The target is acyl carrier protein from *Burkholderia ubonensis*, and the binder is an antibody Fv made of a VH and a VL domain.

Target sequence: MVATLVRDLLVRFLKIDAGAVSDERPFFDLGMDSVSAVEFSDQLDACFALDLHVDTIFDYPSVASLTGYLLERLAAARAPHEPAGAAGQADAALPIDELSALLRQEMGDD

Starting design: VH: EVQLVESGGGLVQPGGSLRLSCAASGFSIRIGRIHWVRQAPGKGLEWVGWIYVGDGITDYADSVKGRFTISADTSKNTAYLQMNSLRAEDTAVYYCARGALALTYWGQGTLVTVSS VL: DIQMTQSPSSLSASVGDRVTITCRASQDIHKLLAWYQQKPGKAPKLLIYSASKLESGVPSRFSGSGSGTDFTLTISSLQPEDFATYYCQQGLDTKLTFGQGTKVEIK

Structure prediction before any mutation:
């Protein structure tokens, strides 16, 4: 689910053929640069509401690695043992179905 | 939790060689980039280079290119700076740092003095 | 290489003052700018990334602004622990570069 959302967003954002993307292929081999990486991170954060750090795309530069990281962050955002003062951020996270719809809407779905 | 610890600094003569280590804990060095940044006594910060351990890609400042090599050993979770053909102007505190567009985590630094 | 020029090189200020430091890039770097604080004998500490985003644990009296070539770090009410040297850094190029630093001294 999350991998499909990431892949779909990536294809639309970079305006590339979906066949050019595999889960292990680095985004930077697909034409991403520092500016587009920050813009892509901002779009991901608008959809997942995880307050992603600016370096996220550089730390996790493929669909596989980024999906793994996003799943860890989504699980942590819903954990019942959250420290005091973090609850507001966790409340902003959306279910995967809502995230999928939001991604289509924000990307200007063809 | 996240820590970077530099070691291997010391006194070396011009033309000599020295290898610095950057031991990481609390994260895998395979994720993201490890940078080296130096600071000559009383001077500003100068970026030296980085490695993205995942694919082995590196980049270097022109002032050190050809003389310095950044490498890593993932089994030890450690990055290295091999410094060759050292010059007096290479005298500095050497920091390792983690980040890409911004350097979030820094080690304490290790002093390299290049002097006769 | 992208050159980063800070202004001023140093300043003297009193506790409670509003302090403004500027940084100019030699070309458009969008918002790919970070600010660091460094105290003598210590490693630099990240304050601001993406021109205006506050790093976790950094007091809210620090703020950043700008895009393109002109950037500003502001300390709204200077505290005793804020006397330090501040550096800007561009992240557009794979070769990072820093400004020359701005030393903030007690008046």

Every structure and binding outcome described here was computed, the outcomes being estimated from predicted interface scores, and none has been measured.

The first round changed VH A102->S in CDR-H3 and VL E55->Q in CDR-L2, counting residues sequentially along each chain. The pair is predicted to leave binding essentially unchanged, so the starting design remained the best design so far. A102 made only slight contact with the target's D55, and serine did the same. On the light chain, E55 had hydrogen-bonded to the target's H53, while Q55 was modelled just grazing it. Glutamine is similar in size to glutamate and still polar, which may be why losing the charge cost so little.

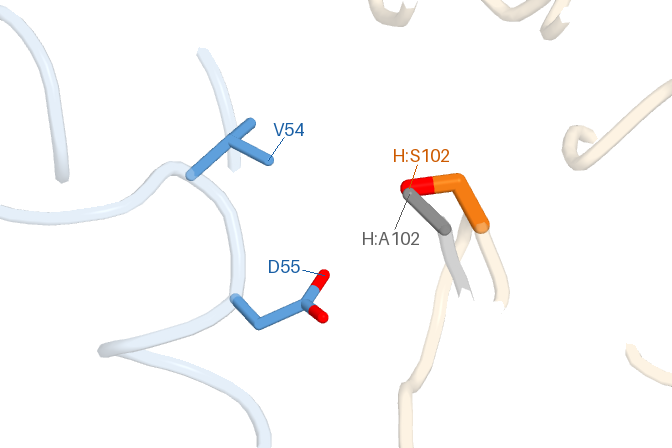
Close-up of VH A102->S, with the old side chain in gray, the new one in orange and the target's V54 and D55 in blue. Throughout, dashed lines are the polar contacts of just the one model drawn; the discussion ignores those that don't recur across predictions.

The next round changed two light-chain positions, L32->I in CDR-L1 and G91->A in CDR-L3. This pair is predicted to strengthen binding, and both changes were carried forward. L32 packed against the target's S34, V35 and V38, and I32 kept all three neighbors. G91 sat at the edge of S34, as did A91. The contact pattern therefore doesn't explain the gain. Isoleucine is as greasy as leucine but branches differently, so a slightly better fit against the valines is possible, though the two changes were never separated.

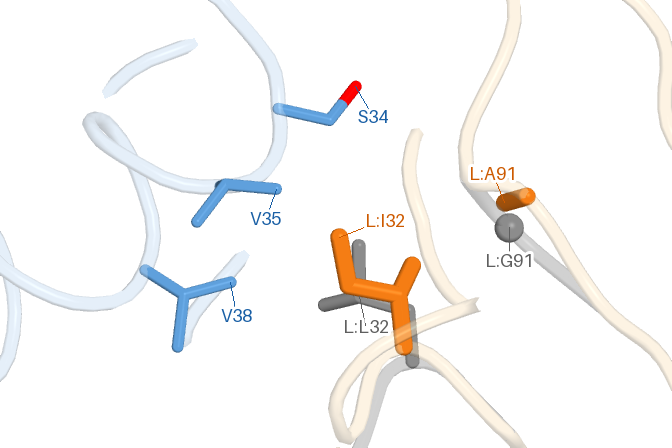
Close-up of VL L32->I and G91->A beside the target's S34, V35 and V38.

Three changes came together in the third round: VH A100->K and T104->N, both in CDR-H3, and VL K53->Q in CDR-L2. The combination is predicted to diminish binding severely, and the best design so far was kept. Before the changes, A100 packed on the target's D55 and F58 and its backbone hydrogen-bonded to D55, T104 lightly touched H53, and K53 formed a salt bridge with D42. The model gave no trustworthy placement for the variant, so its new contacts can't be read. One likely cost is charge: glutamine is neutral and can't form a salt bridge with D42.

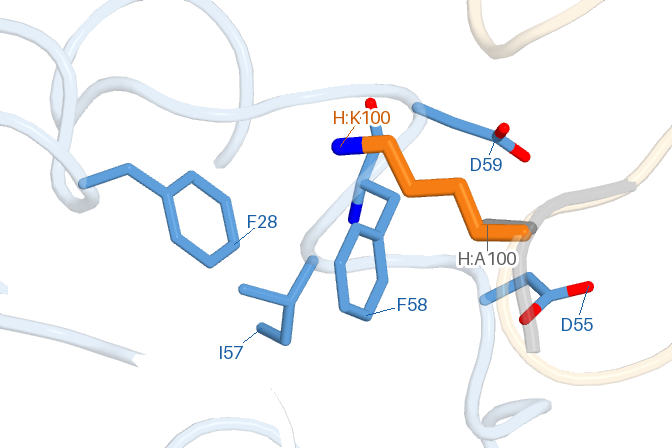
Close-up of VH A100->K, laid onto the earlier design's pose, with the target's F28, D55, I57, F58 and D59.

Round four stayed in the heavy chain, with R33->G in CDR-H1 and L101->V/T104->R in CDR-H3. It underperformed in silico by a wide margin and was set aside. R33 had packed on the target's F58, whereas G33 had no steady contact. V101 kept the old packing on V54 and F58 and the backbone hydrogen bond to D55. R104 even gained packing and a hydrogen bond with H53, and the unchanged VH Y52 gained a hydrogen bond to the backbone of F58. The clearest loss was the arginine side chain at 33, which may have outweighed those gains, but the round can't isolate it.

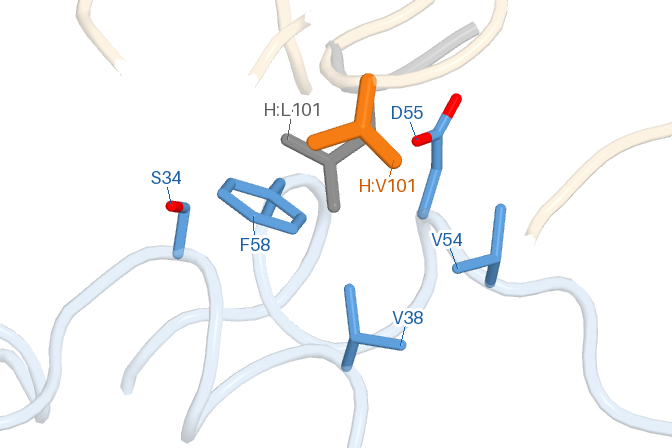
Close-up of VH L101->V, with the target's S34, V38, V54, D55 and F58.

Round five paired VH R98->I in CDR-H3 with VL E55->Y in CDR-L2. The pair is predicted to weaken binding greatly, so neither change was kept. R98 had formed a salt bridge with the target's D59, and E55 had hydrogen-bonded to H53. No reliable pose emerged for the variant, which leaves the fate of both contacts unknown. Isoleucine carries no charge, so the loss of the partner for D59 is a reasonable suspect, although tyrosine at 55 could have contributed.

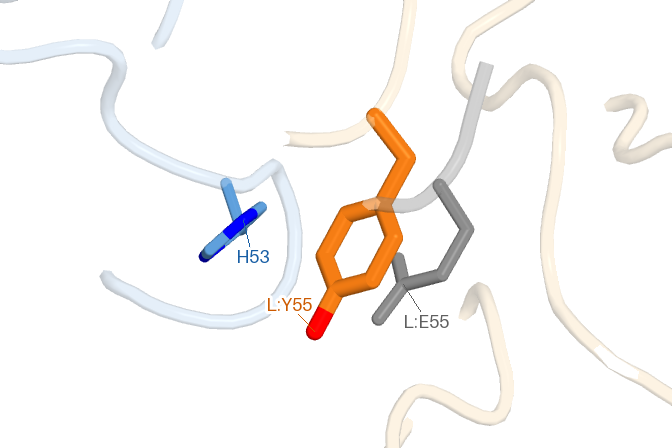
Close-up of VL E55->Y, with the target's H53.

Round six changed VH I31->A in CDR-H1 and A100->I in CDR-H3. In silico, this variant fell far behind the best design so far, which stayed in place. I31 packed on the target's D59 and Y60, and A100 nestled against D55 and F58 while its backbone bonded to D55. The variant's own contacts couldn't be modelled with confidence. Size is the likely issue: alanine offers less surface at 31, and isoleucine demands more room at 100. Which mattered more is unresolved.

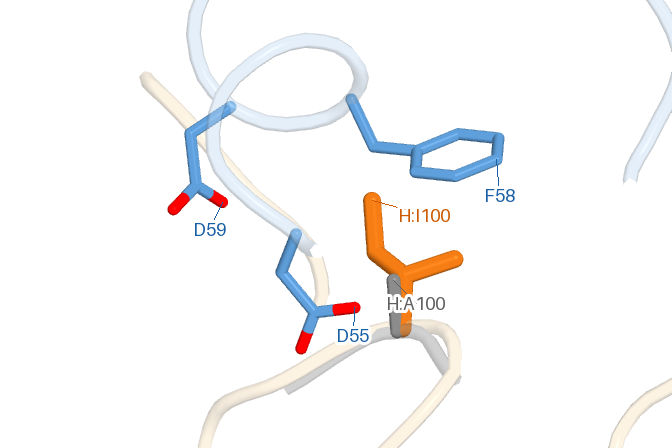
Close-up of VH A100->I, with the target's D55, F58 and D59.

Round seven combined VH G32->N in CDR-H1, VH A102->S in CDR-H3 and VL Y49->D in the light-chain framework. Binding is predicted to be much weaker with these changes, and they were dropped. G32 had brushed the target's F58 and D59, A102 had brushed H53 and D55, and Y49 had packed on H53 and V54. Again the model was too unsure to show what replaced them. A102->S had already appeared in a pair that changed little, so suspicion falls more on the other two. Aspartate, small and charged, is a poor substitute for an aromatic ring against V54.

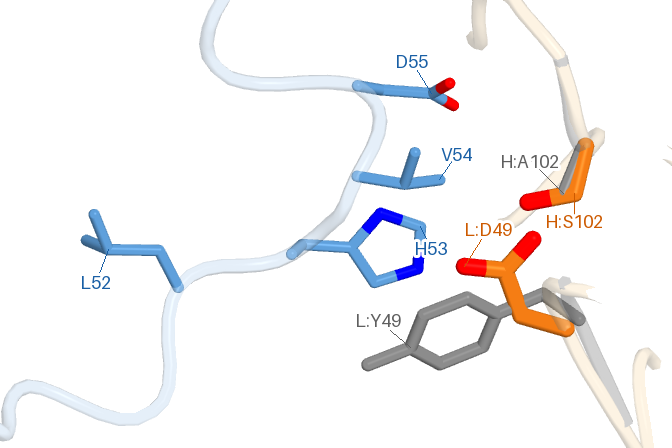
Close-up of VL Y49->D and VH A102->S, laid onto the earlier design's pose, with the target's L52, H53, V54 and D55.

Round eight tried VH G99->R in CDR-H3 with VL Y49->F in the framework. The prediction was a large loss of binding, and the best design so far didn't change. G99 lay close to the target's D55 with little contact, and Y49 packed on H53 and V54. The variant had no dependable pose. Arginine's positive charge should suit an aspartate, so its bulk, placed where there had been no side chain, is the likelier problem. Phenylalanine keeps the ring at 49 but loses the hydroxyl, and its share of the damage is unknown.

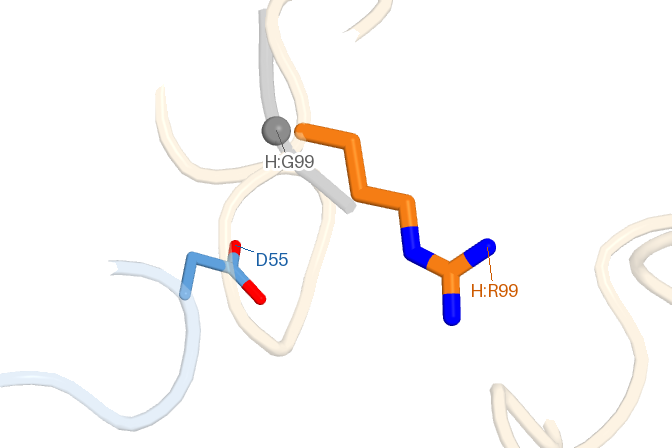
Close-up of VH G99->R, laid onto the earlier design's pose, with the target's D55.

Round nine joined VH A100->F in CDR-H3 to VL K53->R in CDR-L2. The variant is predicted to weaken binding, less drastically than the round before, and it was not adopted. F100 kept its backbone hydrogen bond to the target's D55 and its packing on F58, but no longer packed on D55. R53 widened the salt bridge with D42 to include D45 and D51, and its side chain hydrogen-bonded to the backbone of L52. Meanwhile VH I31 lost its packing on Y60. Phenylalanine's bulk may have disturbed the neighboring fit by more than the extra light-chain contacts repaid.

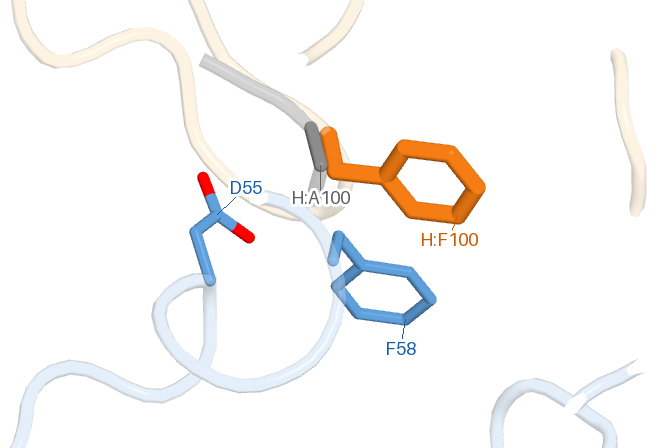
Close-up of VH A100->F, with the target's D55 and F58.

Round ten changed VH G32->W in CDR-H1 and R98->S in CDR-H3. It is predicted to diminish binding severely, so both residues reverted. The antibody settled in a different pose. W32 packed on the target's G31, instead of lying near F58 and D59 as G32 had, and S98 had no steady contact where R98 had held D59 by a salt bridge. Serine is uncharged and can't replace that attraction, which may have helped the old arrangement slip, though the large tryptophan could equally have forced the shift.

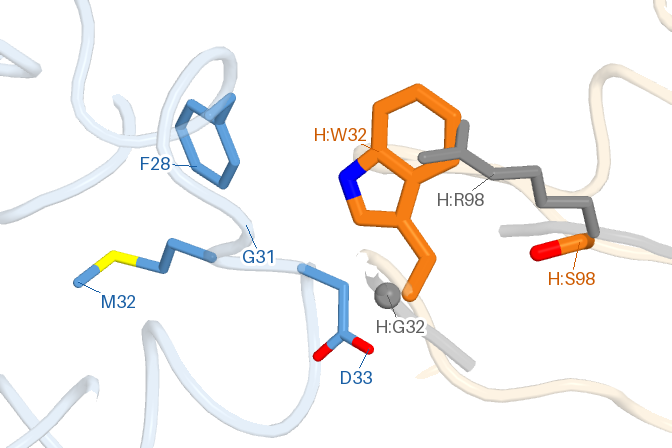
Close-up of VH G32->W and R98->S, with the old binder laid onto the new pose and the target's F28, G31, M32 and D33.

Round eleven brought VH Y52->R in CDR-H2, VH T104->S in CDR-H3 and VL E55->Q in CDR-L2. This variant outperformed the best design so far in silico and took its place, with all three changes carried forward. Y52 had only skimmed the target's F58 and P61, whereas R52 packed on F28. S104 hydrogen-bonded to H53, which T104 had merely touched, and Q55 kept the hydrogen bond to H53 that E55 had made. VH L101 also gained packing on S34, while VH R33 lost its packing on F58. Arginine's long side chain, able to pack on an aromatic ring, may account for part of the gain, but credit can't be divided among the three.

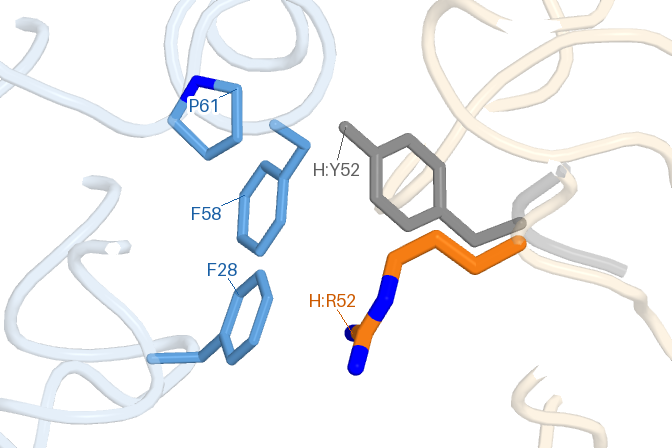
Close-up of VH Y52->R, with the target's F28, F58 and P61.

Round twelve altered I31->A and G32->Q in CDR-H1 and R52->I in CDR-H2, all in VH. A steep drop in binding is predicted, and the best design so far stood. A31 merely touched the target's F58, where I31 had packed on D59 and Y60. Q32 stayed near D59 without a firm contact, I52 lost R52's packing on F28, and VH A100 no longer packed on D55. The shared theme is lost side-chain contact, most plausibly because alanine and isoleucine are shorter than the residues they replaced.

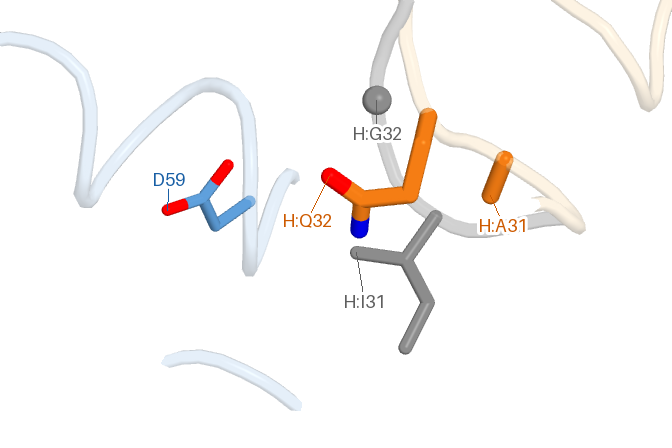
Close-up of VH I31->A and G32->Q, with the old binder laid onto the new pose and the target's D59.

Round thirteen paired VH L101->W in CDR-H3 with VL Y49->Q in the framework. It underperformed in silico by a large margin and was rejected. L101 had packed on the target's S34, V54 and F58 while its backbone bonded to D55, and Y49 had covered H53 and V54. The variant's pose was too uncertain to interpret. Tryptophan is much larger than leucine and may not fit among those neighbors, but glutamine also removed the ring at 49, so the blame is shared.

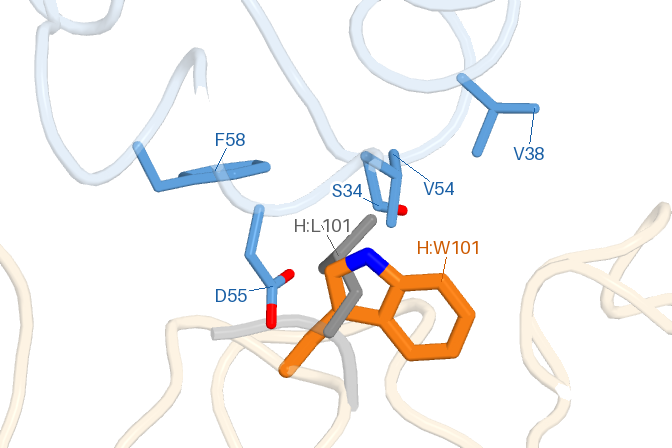
Close-up of VH L101->W, laid onto the earlier design's pose, with the target's S34, V38, V54, D55 and F58.

Round fourteen changed VH L101->F in CDR-H3, VL I32->L in CDR-L1 and VL L92->Y in CDR-L3. Binding is predicted to suffer badly, and nothing was carried forward. L101 held the contacts just described, I32 packed on the target's S34 and V38, and the backbone of L92 hydrogen-bonded to S34. None of the replacements could be placed confidently. I32->L merely restored the starting residue, so the larger aromatic side chains at VH 101 and VL 92 are the stronger suspects.

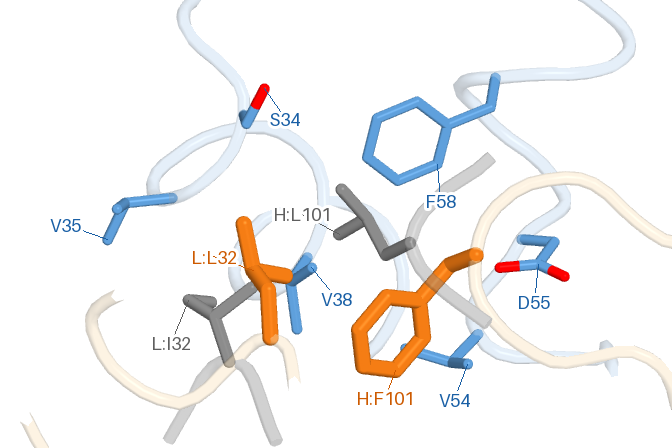
Close-up of VH L101->F and VL I32->L, with the target's S34, V35, V38, V54, D55 and F58.

Round fifteen changed VH R52->Q in CDR-H2 and G99->S/L101->I in CDR-H3. The trio is predicted to weaken binding greatly, and the best design so far was retained. R52 had packed on the target's F28, G99 had sat lightly beside D55, and L101 had packed on S34, V54 and F58 with its backbone bonded to D55. The new contacts are unknown, for want of a credible pose. Glutamine is shorter than arginine and uncharged, so weaker contact with F28 is one possible cause, but the round can't separate it from the CDR-H3 changes.

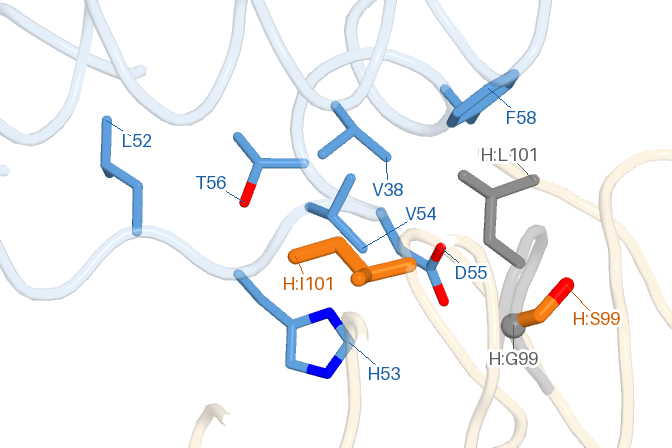
Close-up of VH L101->I and G99->S, laid onto the earlier design's pose, with the target's V38, L52, H53, V54, D55, T56 and F58.

The overall best was the design that emerged from round eleven, carrying VH Y52->R/T104->S and VL L32->I/E55->Q/G91->A. It is predicted to bind far better than the starting design, with moderate confidence in its modelled interface.

Final design: VH: EVQLVESGGGLVQPGGSLRLSCAASGFSIRIGRIHWVRQAPGKGLEWVGWIRVGDGITDYADSVKGRFTISADTSKNTAYLQMNSLRAEDTAVYYCARGALALSYWGQGTLVTVSS VL: DIQMTQSPSSLSASVGDRVTITCRASQDIHKILAWYQQKPGKAPKLLIYSASKLQSGVPSRFSGSGSGTDFTLTISSLQPEDFATYYCQQALDTKLTFGQGTKVEIK

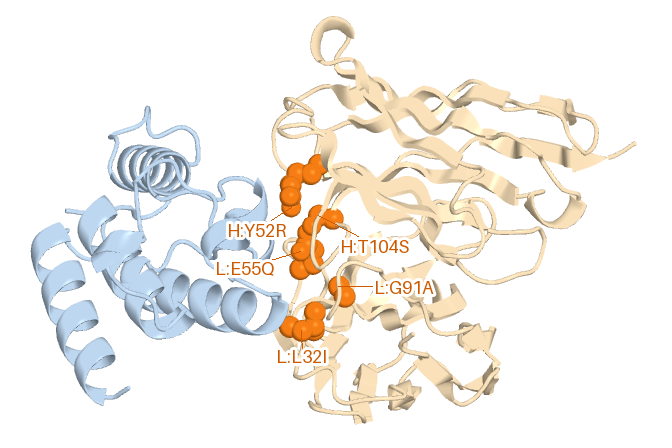
The whole final complex, with the target in pale blue, the binder in pale orange and the side chains that differ from the start as orange spheres.

Taken together, the predictions favor a binder that meets this target's greasy and aromatic patches with well-fitted side chains and its acidic residues with positive charge. In CDR-H3, VH L101 packs among the target's S34, V54 and F58. Every replacement there, whether valine, isoleucine, phenylalanine or tryptophan, came in a losing combination, so leucine is the safe choice. VH A100 should stay small beside D55 and F58, since lysine, isoleucine and phenylalanine all appeared in weaker variants. G99 likewise seems best without a side chain.

For charge, keep VH R98 opposite the target's D59, as both neutral substitutes were in much weaker designs. VL K53 suits D42. Arginine made more contacts there, but was tested only alongside a bulky residue at VH 100, so its own value is open.

At the edges, VH I31 favors a side chain large enough to pack on D59 and Y60, and VH 32 is best left as glycine. VH R52, reaching F28, came in with a predicted gain, and both later replacements accompanied losses. VL Y49 should remain tyrosine against H53 and V54, and VL 32 favors isoleucine near S34 and V38. Small polar residues at VH 104 and VL 55 can serve H53. Above all, avoid adding bulk to the center of CDR-H3 or removing the charges that face the target's aspartates. Because most changes were tested in groups, these remain computed tendencies, each worth testing alone.